# Antibody Fv designs against ribosomal-protein-alanine N-acetyltransferase

Target, ribosomal-protein-alanine N-acetyltransferase: MIRRCTEEDIPQVAEIENLSFSRPYPAFVFKKYLRARFLVHEEEGKITGYIIGVKMGSKGIIISLAVHPEYRGKGHGKKLIEELVRIMDAGIIELQVRRSNTEALKFYQSVGFERKGILPAYYGDGEDAVVMFMKKG

Starting Fv, heavy (HC) and light (LC) chains, each numbered sequentially: VH: QVQLVESGPGRVKPSQTLSLTCTVSGDSVSNPRVDWNWIRQPAGKELEWIGRIDFLGDTSYNPSLKSRVTISVDRSKNEFSLTLNSVTAADTAVYFCGRFSLEQRKMYWGQGTLVTVSS VL: AIQMTQSPSTLSASVGDRVTITCRASQDVDTWLAWYQQKPGKAPKLLIYDASKLESGVPTRFSGSGSGTEFTLTISSLQPDDFASYYCQQDRYTSTFGRGTKVEIK

The predicted pose of the binder on its target:
């Protein structure tokens, strides 16, 4: 089941973030995004994944997406993307992925994203970002 | 290649309103991964954070200044602004705008502009 | 609000000395701490961000360490260009600066 994230969900979201990324967002950053399009996937009272999206004019941006390691490969990430795309109603959806994160790149390609370009030294440790996009329609 | 340029009057009379604008190039004031900041420094004194505004228009202010300060955004001009009411000589300082990246966890600063409060 | 206690306020040193400056936060700021160098009449220059990451173009004699509430800036061998004021800044939610440390020639 996909629904909006609440403040009470943040501890489980932060756990997924800590398990998924080398430089995880702290809880106060997630709290800032509660007013954005912040969705969780829930199964039997457990948060299995989350996605955060923001609409900038006609463009949608995926800020972050992660699925709990124990629930990966079950389509939860794809479902989260599909619901976010539906509620943003944007002509183009964009995101950034670390250039070294080949598994995420393959995942986003498998759900319909294409490479658009590179943002040099985008991340705090100096790694480039790959910009990916999906054109809706 | 982000650039921040502060602009506004160099002098403001006591009890009047100080208004400054930060013009942003190389990024958007609507960037959801960035907070836009104002900071000041009186001559020979410590740096003082004034406040910030985010992509949703939410503001946070230094409690010591909160009653007098407003930060706003003009998305059409790609600018953000500072208004400080009822100024005194104590508000004389160099004023900086700043771009804080949540992803990089660092701030990029403008060059600063001196504002003098005097009769 | 989070207070930053920076020490010492003034430090006299010679070229070649190892210099250590500390900041203590009144609350846990994780690694959301930066160090700046400032010379008179100039804007602050970023040295260290995220507690320990060296900014591009900053000499490797500068290093930062710490997390939570205790943070240290170290200059391993002081150079003539390093006589300046140094500030720490936390950025967890709001922002707070230390009062600064002036590094002077002995």
């Amino acid at each position: 089941m996909i629904r909006r994230c609440t403040e009470e969900d943040i501890p489980q979201v932060a756990e997924i973030e800590n398990l998924s990324f080398s430089r995880p967002y702290p809880a106060f950053v997630f709290k800032k995004y509660l007013r954005a399009r912040f969705l969780v996937h829930e199964e039997e009272g457990k948060i299995t994944g989350y996605i955060i999206g923001v609409k900038m004019g006609s463009k949608g941006i995926i800020i972050s997406l992660a699925v709990h390691p124990e629930y990966r490969g079950k389509g939860h990430g794809k479902k989260l993307i599909e619901e976010l795309v539906r509620i943003m109603d944007a002509g183009i959806i964009e995101l950034q992925v670390r250039r070294s994160n080949t598994e995420a790149l393959k995942f986003y390609q498998s759900v319909g994203f294409e490479r658009k370009g590179i943002l040099p030294a985008y991340y705090g440790d100096g790694e480039d970002a790959v910009v990916m996009f999906m054109k809706k329609g | 290649q982000v650039q921040l340029v502060e602009s506004g009057p160099g002098r403001v009379k006591p009890s009047q309103t100080l208004s400054l604008t930060c013009t942003v190039s190389g990024d958007s004031v609507s960037n959801p991964r960035v907070d836009w900041n104002w900071i000041r420094q009186p001559a020979g004194k410590e740096l003082e954070w004034i406040g910030r505004i985010d992509f949703l228009g939410d503001t946070s202010y230094n409690p010591s200044l909160k009653s007098r300060v407003t930060i706003s955004v003009d998305r059409s001009k790609n600018e953000f602004s500072l208004t400080l009411n009822s100024v005194t000589a104590a508000d004389t300082a160099v004023y900086f705008c700043g771009r804080f990246s949540l992803e990089q966890r660092k701030m990029y600063w403008g060059q600063g502009t001196l504002v003098t409060v005097s009769s | 609000a989070i207070q930053m206690t920076q020490s010492p306020s003034t430090l006299s040193a010679s070229v070649g000395d190892r210099v250590t400056i500390t900041c203590r936060a009144s609350q846990d700021v994780d690694t959301w701490l930066a160090w700046y160098q400032q010379k008179p009449g100039k804007a602050p220059k970023l040295l260290i961000y995220d507690a320990s990451k060296l900014e591009s173009g900053v000499p490797t004699r500068f290093s930062g360490s710490g997390s939570g509430t205790e943070f240290t800036l170290t200059i391993s061998s002081l150079q003539p260009d390093d006589f300046a004021s140094y500030y720490c800044q936390q950025d967890r939610y709001t922002s707070t600066f230390g009062r600064g440390t002036k590094v002077e020639i002995k």

All structures and changes in binding described here were predicted by computation, and none was measured.

## CDR-H2 and CDR-H1

The first design, HC D58Y, replaced a CDR-H2 aspartate that formed a salt bridge with target R35. The change was predicted to be neutral, and the starting Fv remained the template. The tyrosine lay against R35, while HC D54 switched its salt bridge from target K32 to R35, which may have offset the lost charge pair.

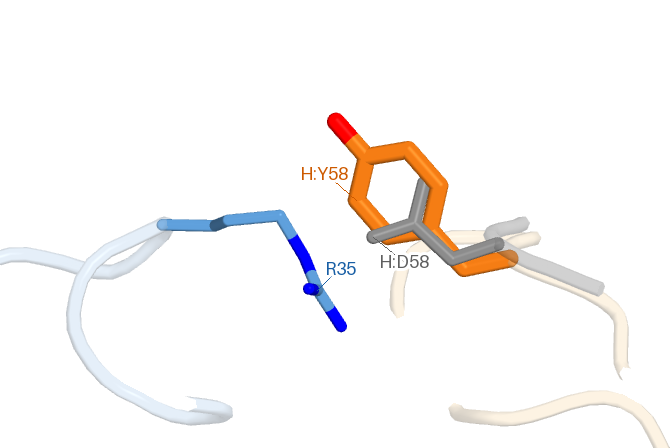
HC D58Y beside target R35, with the old side chain in gray, the new one in orange and target residues in blue. In every panel, a dashed line is a polar contact in that particular model; a bond that most other predictions lack is treated as absent in the text.

HC R33K shortened a CDR-H1 side chain that touched target I63 and hydrogen-bonded to target Y25, Q96 and Y122 and the backbone of I62 and I63. This design was predicted to bind more tightly and became the template. Lysine kept only the I63 contact and the Q96 bond, while HC L102 moved from target K32 to Y25. The contacts do not readily explain the gain, although the slimmer cation may fit this site with less strain.

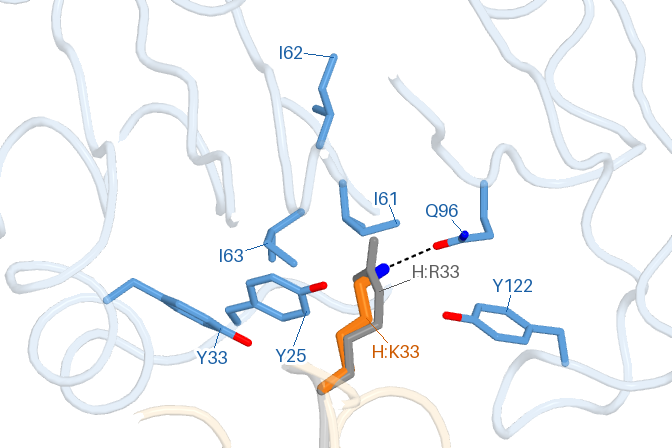
HC R33K with target Y25, Y33, I61, I62, I63, Q96 and Y122.

## CDR-H3 and the CDR-H2 turn

In CDR-H3, HC R105 donated a hydrogen bond to the backbone of target P24 and sat near the like charge of target R23. With HC R105L, predicted affinity fell sharply, and the change was discarded. Leucine rested against R23 but could not bond to P24, and HC L102 lost contact with target Y25 and Y33. The backbone bond was probably worth more than relief from the repulsion.

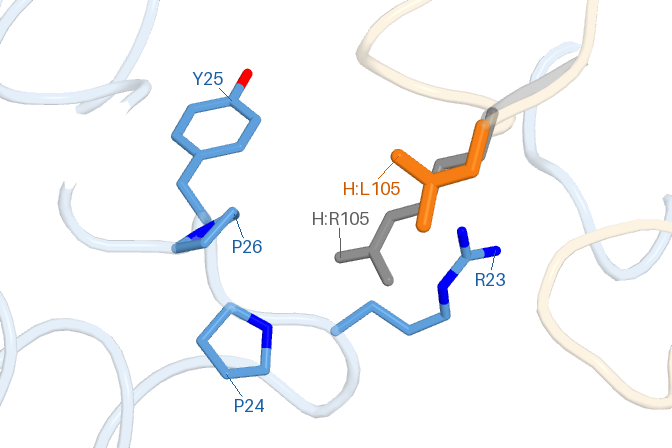
HC R105L with target R23, P24, Y25 and P26.

HC G57M added a side chain at a CDR-H2 position with no consistent target contact. The design scored level with the template and was not kept. Methionine also failed to engage the target, which likely accounts for the lack of effect.

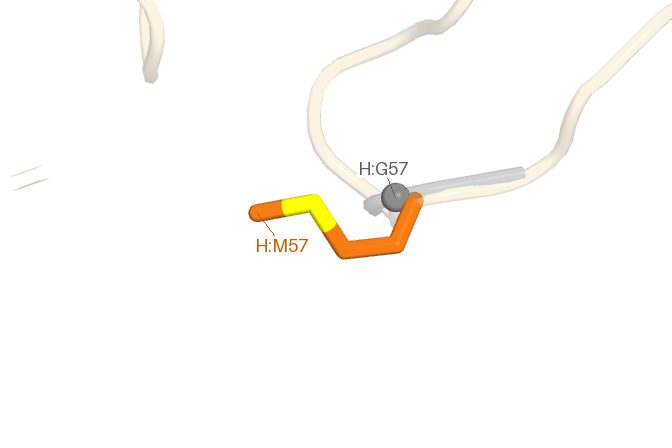
HC G57M, with no target residue near enough to be drawn.

HC R105E reversed the charge of the arginine that bonded to target P24 and neighbored target R23. It was predicted to bind much more weakly, so arginine stayed. Glutamate formed a salt bridge with R23 but, like leucine, could not donate a hydrogen bond to a backbone carbonyl. Both results suggest that this position needs a donor more than a complementary charge.

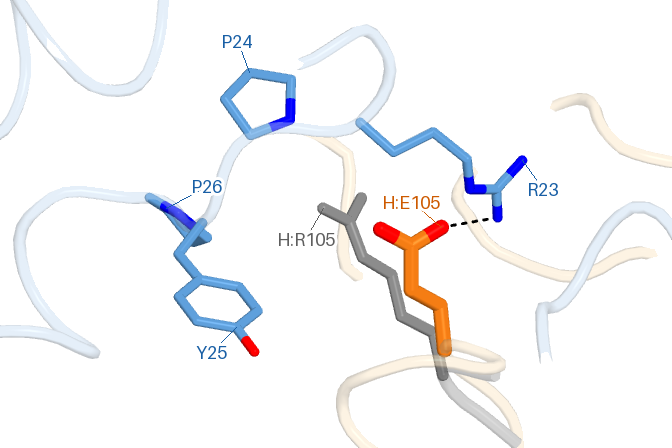
HC R105E with target R23, P24, Y25 and P26.

## CDR-L3 and CDR-H3

LC R92Y exchanged a CDR-L3 arginine that lay against target F28. Predicted affinity rose, and the change joined HC R33K in the template. Tyrosine contacted target P26 as well as F28, although LC W32 lost its contact with target V29. An aromatic ring plausibly suits this nonpolar patch better than a charged side chain does.

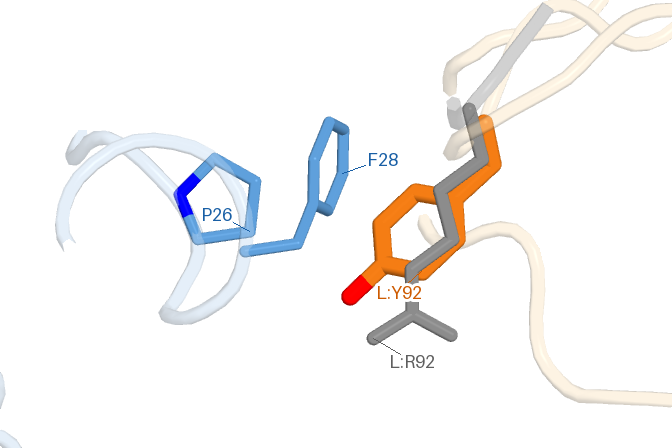
LC R92Y with target P26 and F28.

HC Q104Y altered a CDR-H3 glutamine that hydrogen-bonded to the backbone of target A121 and touched G124. The change was predicted to be strongly deleterious and was dropped. The ring met target Y123 and G124, but the A121 bond disappeared, and neighboring HC E103 lost its bond to target Y25 and its contact with Y122. The bulkier residue apparently disturbed the fit of CDR-H3 against this target loop.

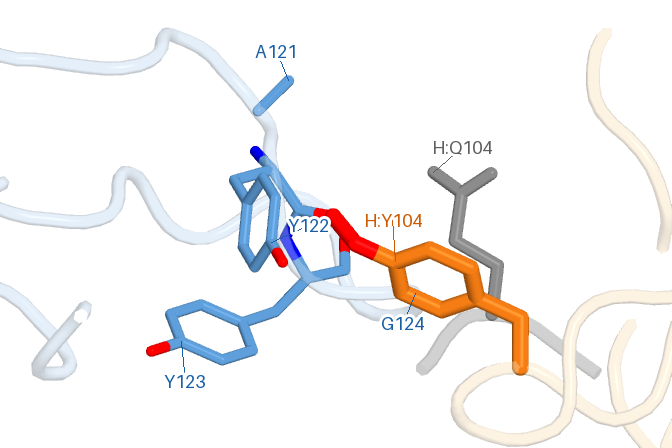
HC Q104Y with target A121, Y122, Y123 and G124.

## CDR-H2

HC G57M was tried again on the updated template, where the glycine still lacked a lasting target contact. Predicted affinity was essentially unchanged, and the template was retained. Methionine again stayed clear of the target, suggesting a tolerant position outside the contact surface.

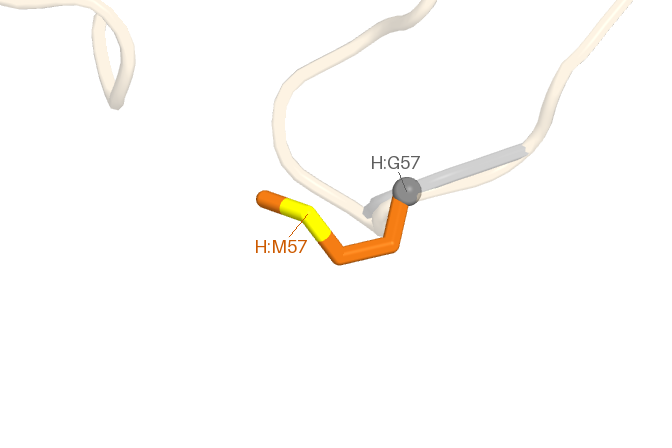
HC G57M in the updated template, with no target residue within drawing range.

HC F55V/L56F/G57M changed three consecutive residues. In the template, HC F55 contacted target Y33 and V54, HC L56 contacted target R35, and HC G57 had no regular partner. The design was predicted to bind better, and all three changes were carried forward.

Neither HC V55 nor HC M57 held a contact. HC F56, however, spread across target K32, Y33, R35, A36 and V54, and its backbone hydrogen-bonded to R35. A single ring thus covered the surface previously shared by two residues. This was a plausible source of the gain, but the design could not separate the effects of its changes.

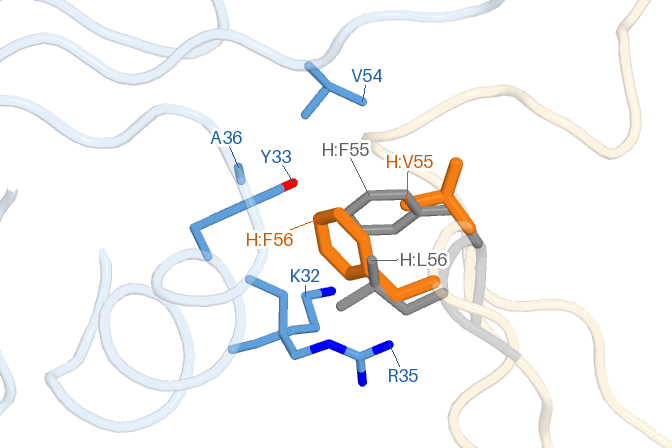
HC L56F and HC F55V with target K32, Y33, R35, A36 and V54.

HC F56A then removed the ring that spanned target K32, Y33, R35, A36 and V54. This design scored below the template, so phenylalanine was retained. Alanine only grazed K32 and R35, and a new contact between HC V55 and target Y33 evidently did not compensate. The ring therefore appeared to contribute in this version of the loop, probably by burying nonpolar surface.

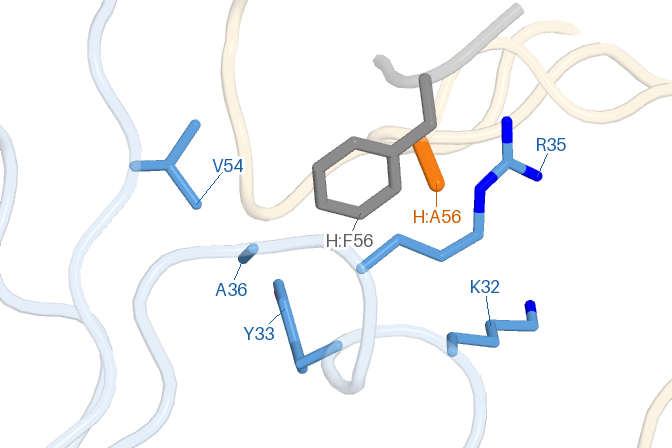
HC F56A with target K32, Y33, R35, A36 and V54.

## The surface around target F28 and V29

HC L102S put a small polar residue in place of the CDR-H3 leucine that rested on target Y25 and V29. It was predicted to bind worse and was set aside. Serine made no persistent contact, HC E103 lost target Y123, and HC R105 lost a bond it had been making to the backbone of target R23. Leucine probably both covers a hydrophobic patch and steadies its neighbors.

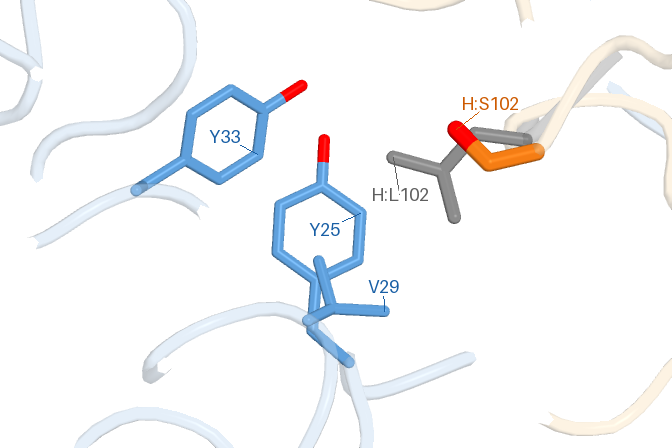
HC L102S with target Y25, V29 and Y33.

LC Y93A truncated a CDR-L3 tyrosine that touched target F28. The model predicted comparable binding, and the template kept its tyrosine. Alanine still reached F28, so the ring at this position seemed to add little.

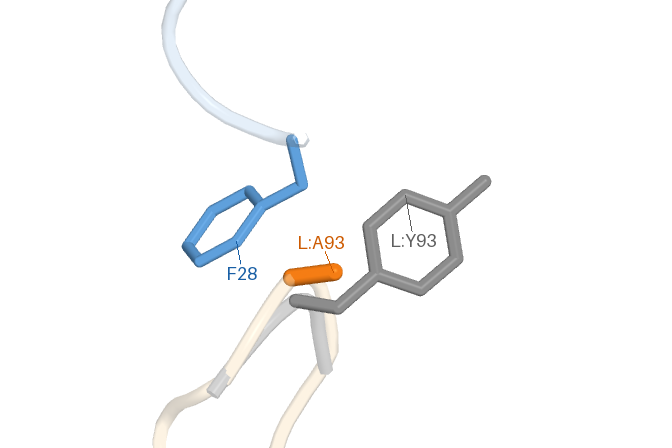
LC Y93A with target F28.

## Across the heavy-chain loops and CDR-L3

HC P32F/Q104A/R105G combined changes in CDR-H1 and CDR-H3. HC P32 sat against target V54, M56, I61 and I63, with its backbone bonded to target Y33. HC Q104 bonded to the backbone of target A121 and lay along Y122, Y123 and G124, while HC R105 bonded to the backbone of target R23 and P24. The design scored far below the template and was not adopted.

Phenylalanine kept the Y33 bond and the V54 and M56 contacts but lost I61 and I63. Alanine and glycine merely brushed the target, without the former bonds to its backbone. Any of these losses could have contributed, and their shares could not be assigned.

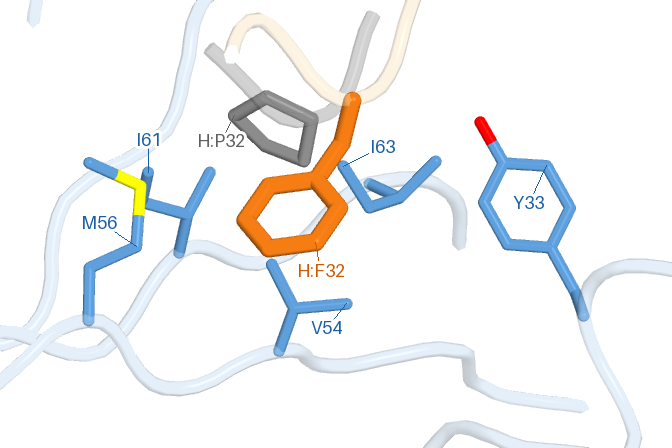
HC P32F with target Y33, V54, M56, I61 and I63.

HC P32L changed only the proline, which bonded through its backbone to target Y33 and lay on V54, M56, I61 and I63. A large fall in affinity was predicted, and proline stayed. Leucine preserved all of these contacts, so they do not explain the result. Elsewhere, HC K33 lost its bond to target Q96, HC R105 its bond to target R23, and LC W32 its contact with target V29. The compact, rigid proline may hold CDR-H1 in a shape that seats the rest of the interface.

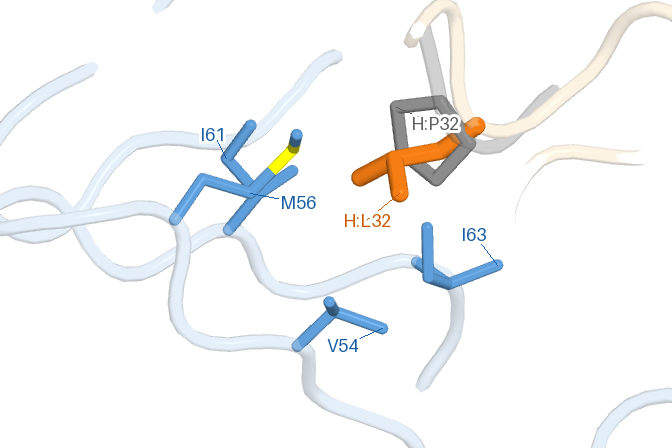
HC P32L with target V54, M56, I61 and I63.

HC D58E lengthened the acidic side chain paired with target R35. It was predicted to bind about as well as the template and was not taken up. Glutamate kept the salt bridge and also lay against R35. Since tyrosine had been neutral too, this position appeared to have little preference among the residues tried.

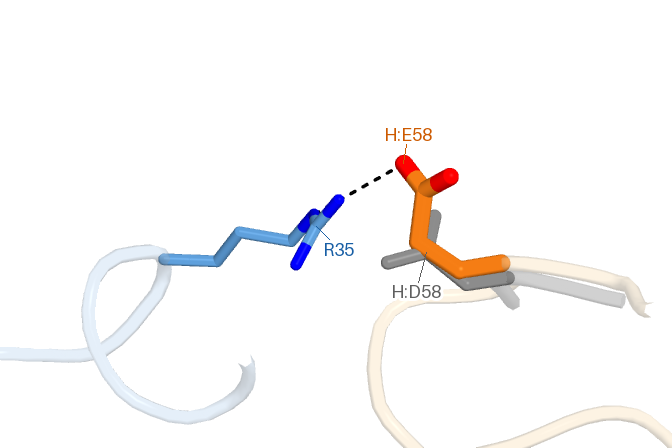
HC D58E with target R35.

The next design joined HC L102M/R105L with LC Y92R. In the template, HC L102 covered target Y25 and V29, HC R105 bonded to the backbone of target R23 and P24, and LC Y92 covered target P26 and F28. Predicted affinity fell steeply, and none of the changes was kept.

Methionine shifted to target K32, leucine made only glancing contact with R23, and the restored LC arginine touched F28 alone. The result agreed with the earlier single changes at HC 105 and LC 92, but the effect of the methionine could not be isolated.

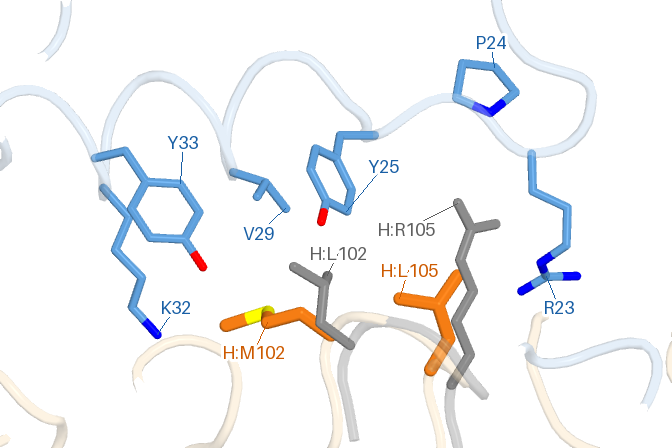
HC L102M and HC R105L with target R23, P24, Y25, V29, K32 and Y33.

HC S30A removed the hydroxyl from a CDR-H1 serine at the margin of target M56. This change was predicted to be neutral, leaving the template as it was. Alanine was equally marginal, so the hydroxyl probably had no important role.

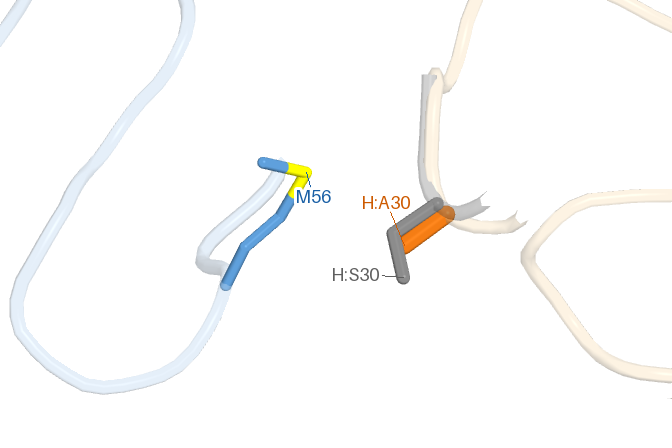
HC S30A with target M56.

## The complete interface

The best design carried HC R33K/F55V/L56F/G57M and LC R92Y. It was predicted to bind far more tightly than the starting Fv, and its interface was modelled with confidence.

Final sequence: VH: QVQLVESGPGRVKPSQTLSLTCTVSGDSVSNPKVDWNWIRQPAGKELEWIGRIDVFMDTSYNPSLKSRVTISVDRSKNEFSLTLNSVTAADTAVYFCGRFSLEQRKMYWGQGTLVTVSS VL: AIQMTQSPSTLSASVGDRVTITCRASQDVDTWLAWYQQKPGKAPKLLIYDASKLESGVPTRFSGSGSGTEFTLTISSLQPDDFASYYCQQDYYTSTFGRGTKVEIK

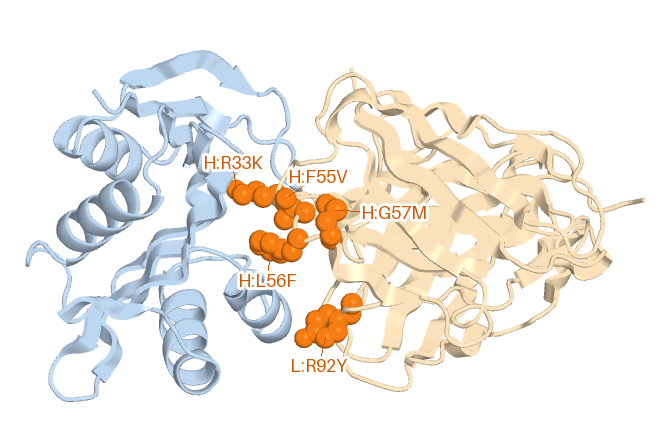
The final complex, with the target in pale blue, the Fv in pale orange and side chains that differ from the start as orange spheres.

The predictions favored well-fitted nonpolar side chains on the target's hydrophobic patches. These were proline at HC 32 against target V54, M56, I61 and I63, phenylalanine at HC 56 beside target Y33 and R35, leucine at HC 102 on target Y25 and V29, and tyrosine at LC 92 on target P26 and F28. Near target I63 and Q96, lysine was preferred to arginine at HC 33.

The target's loops appeared to need hydrogen-bond donors for their exposed backbone, supplied by HC Q104 at target A121 and HC R105 at target R23 and P24. HC D35, HC E103, LC W32, LC Y49 and LC D50 also made contacts but were never varied. HC 30, 57 and 58 and LC 93 tolerated the single changes tried.

The predictions argued against enlarging HC P32 or HC Q104, shrinking HC F56 or HC L102, and giving up the backbone bonds of HC R105, even for a salt bridge with target R23.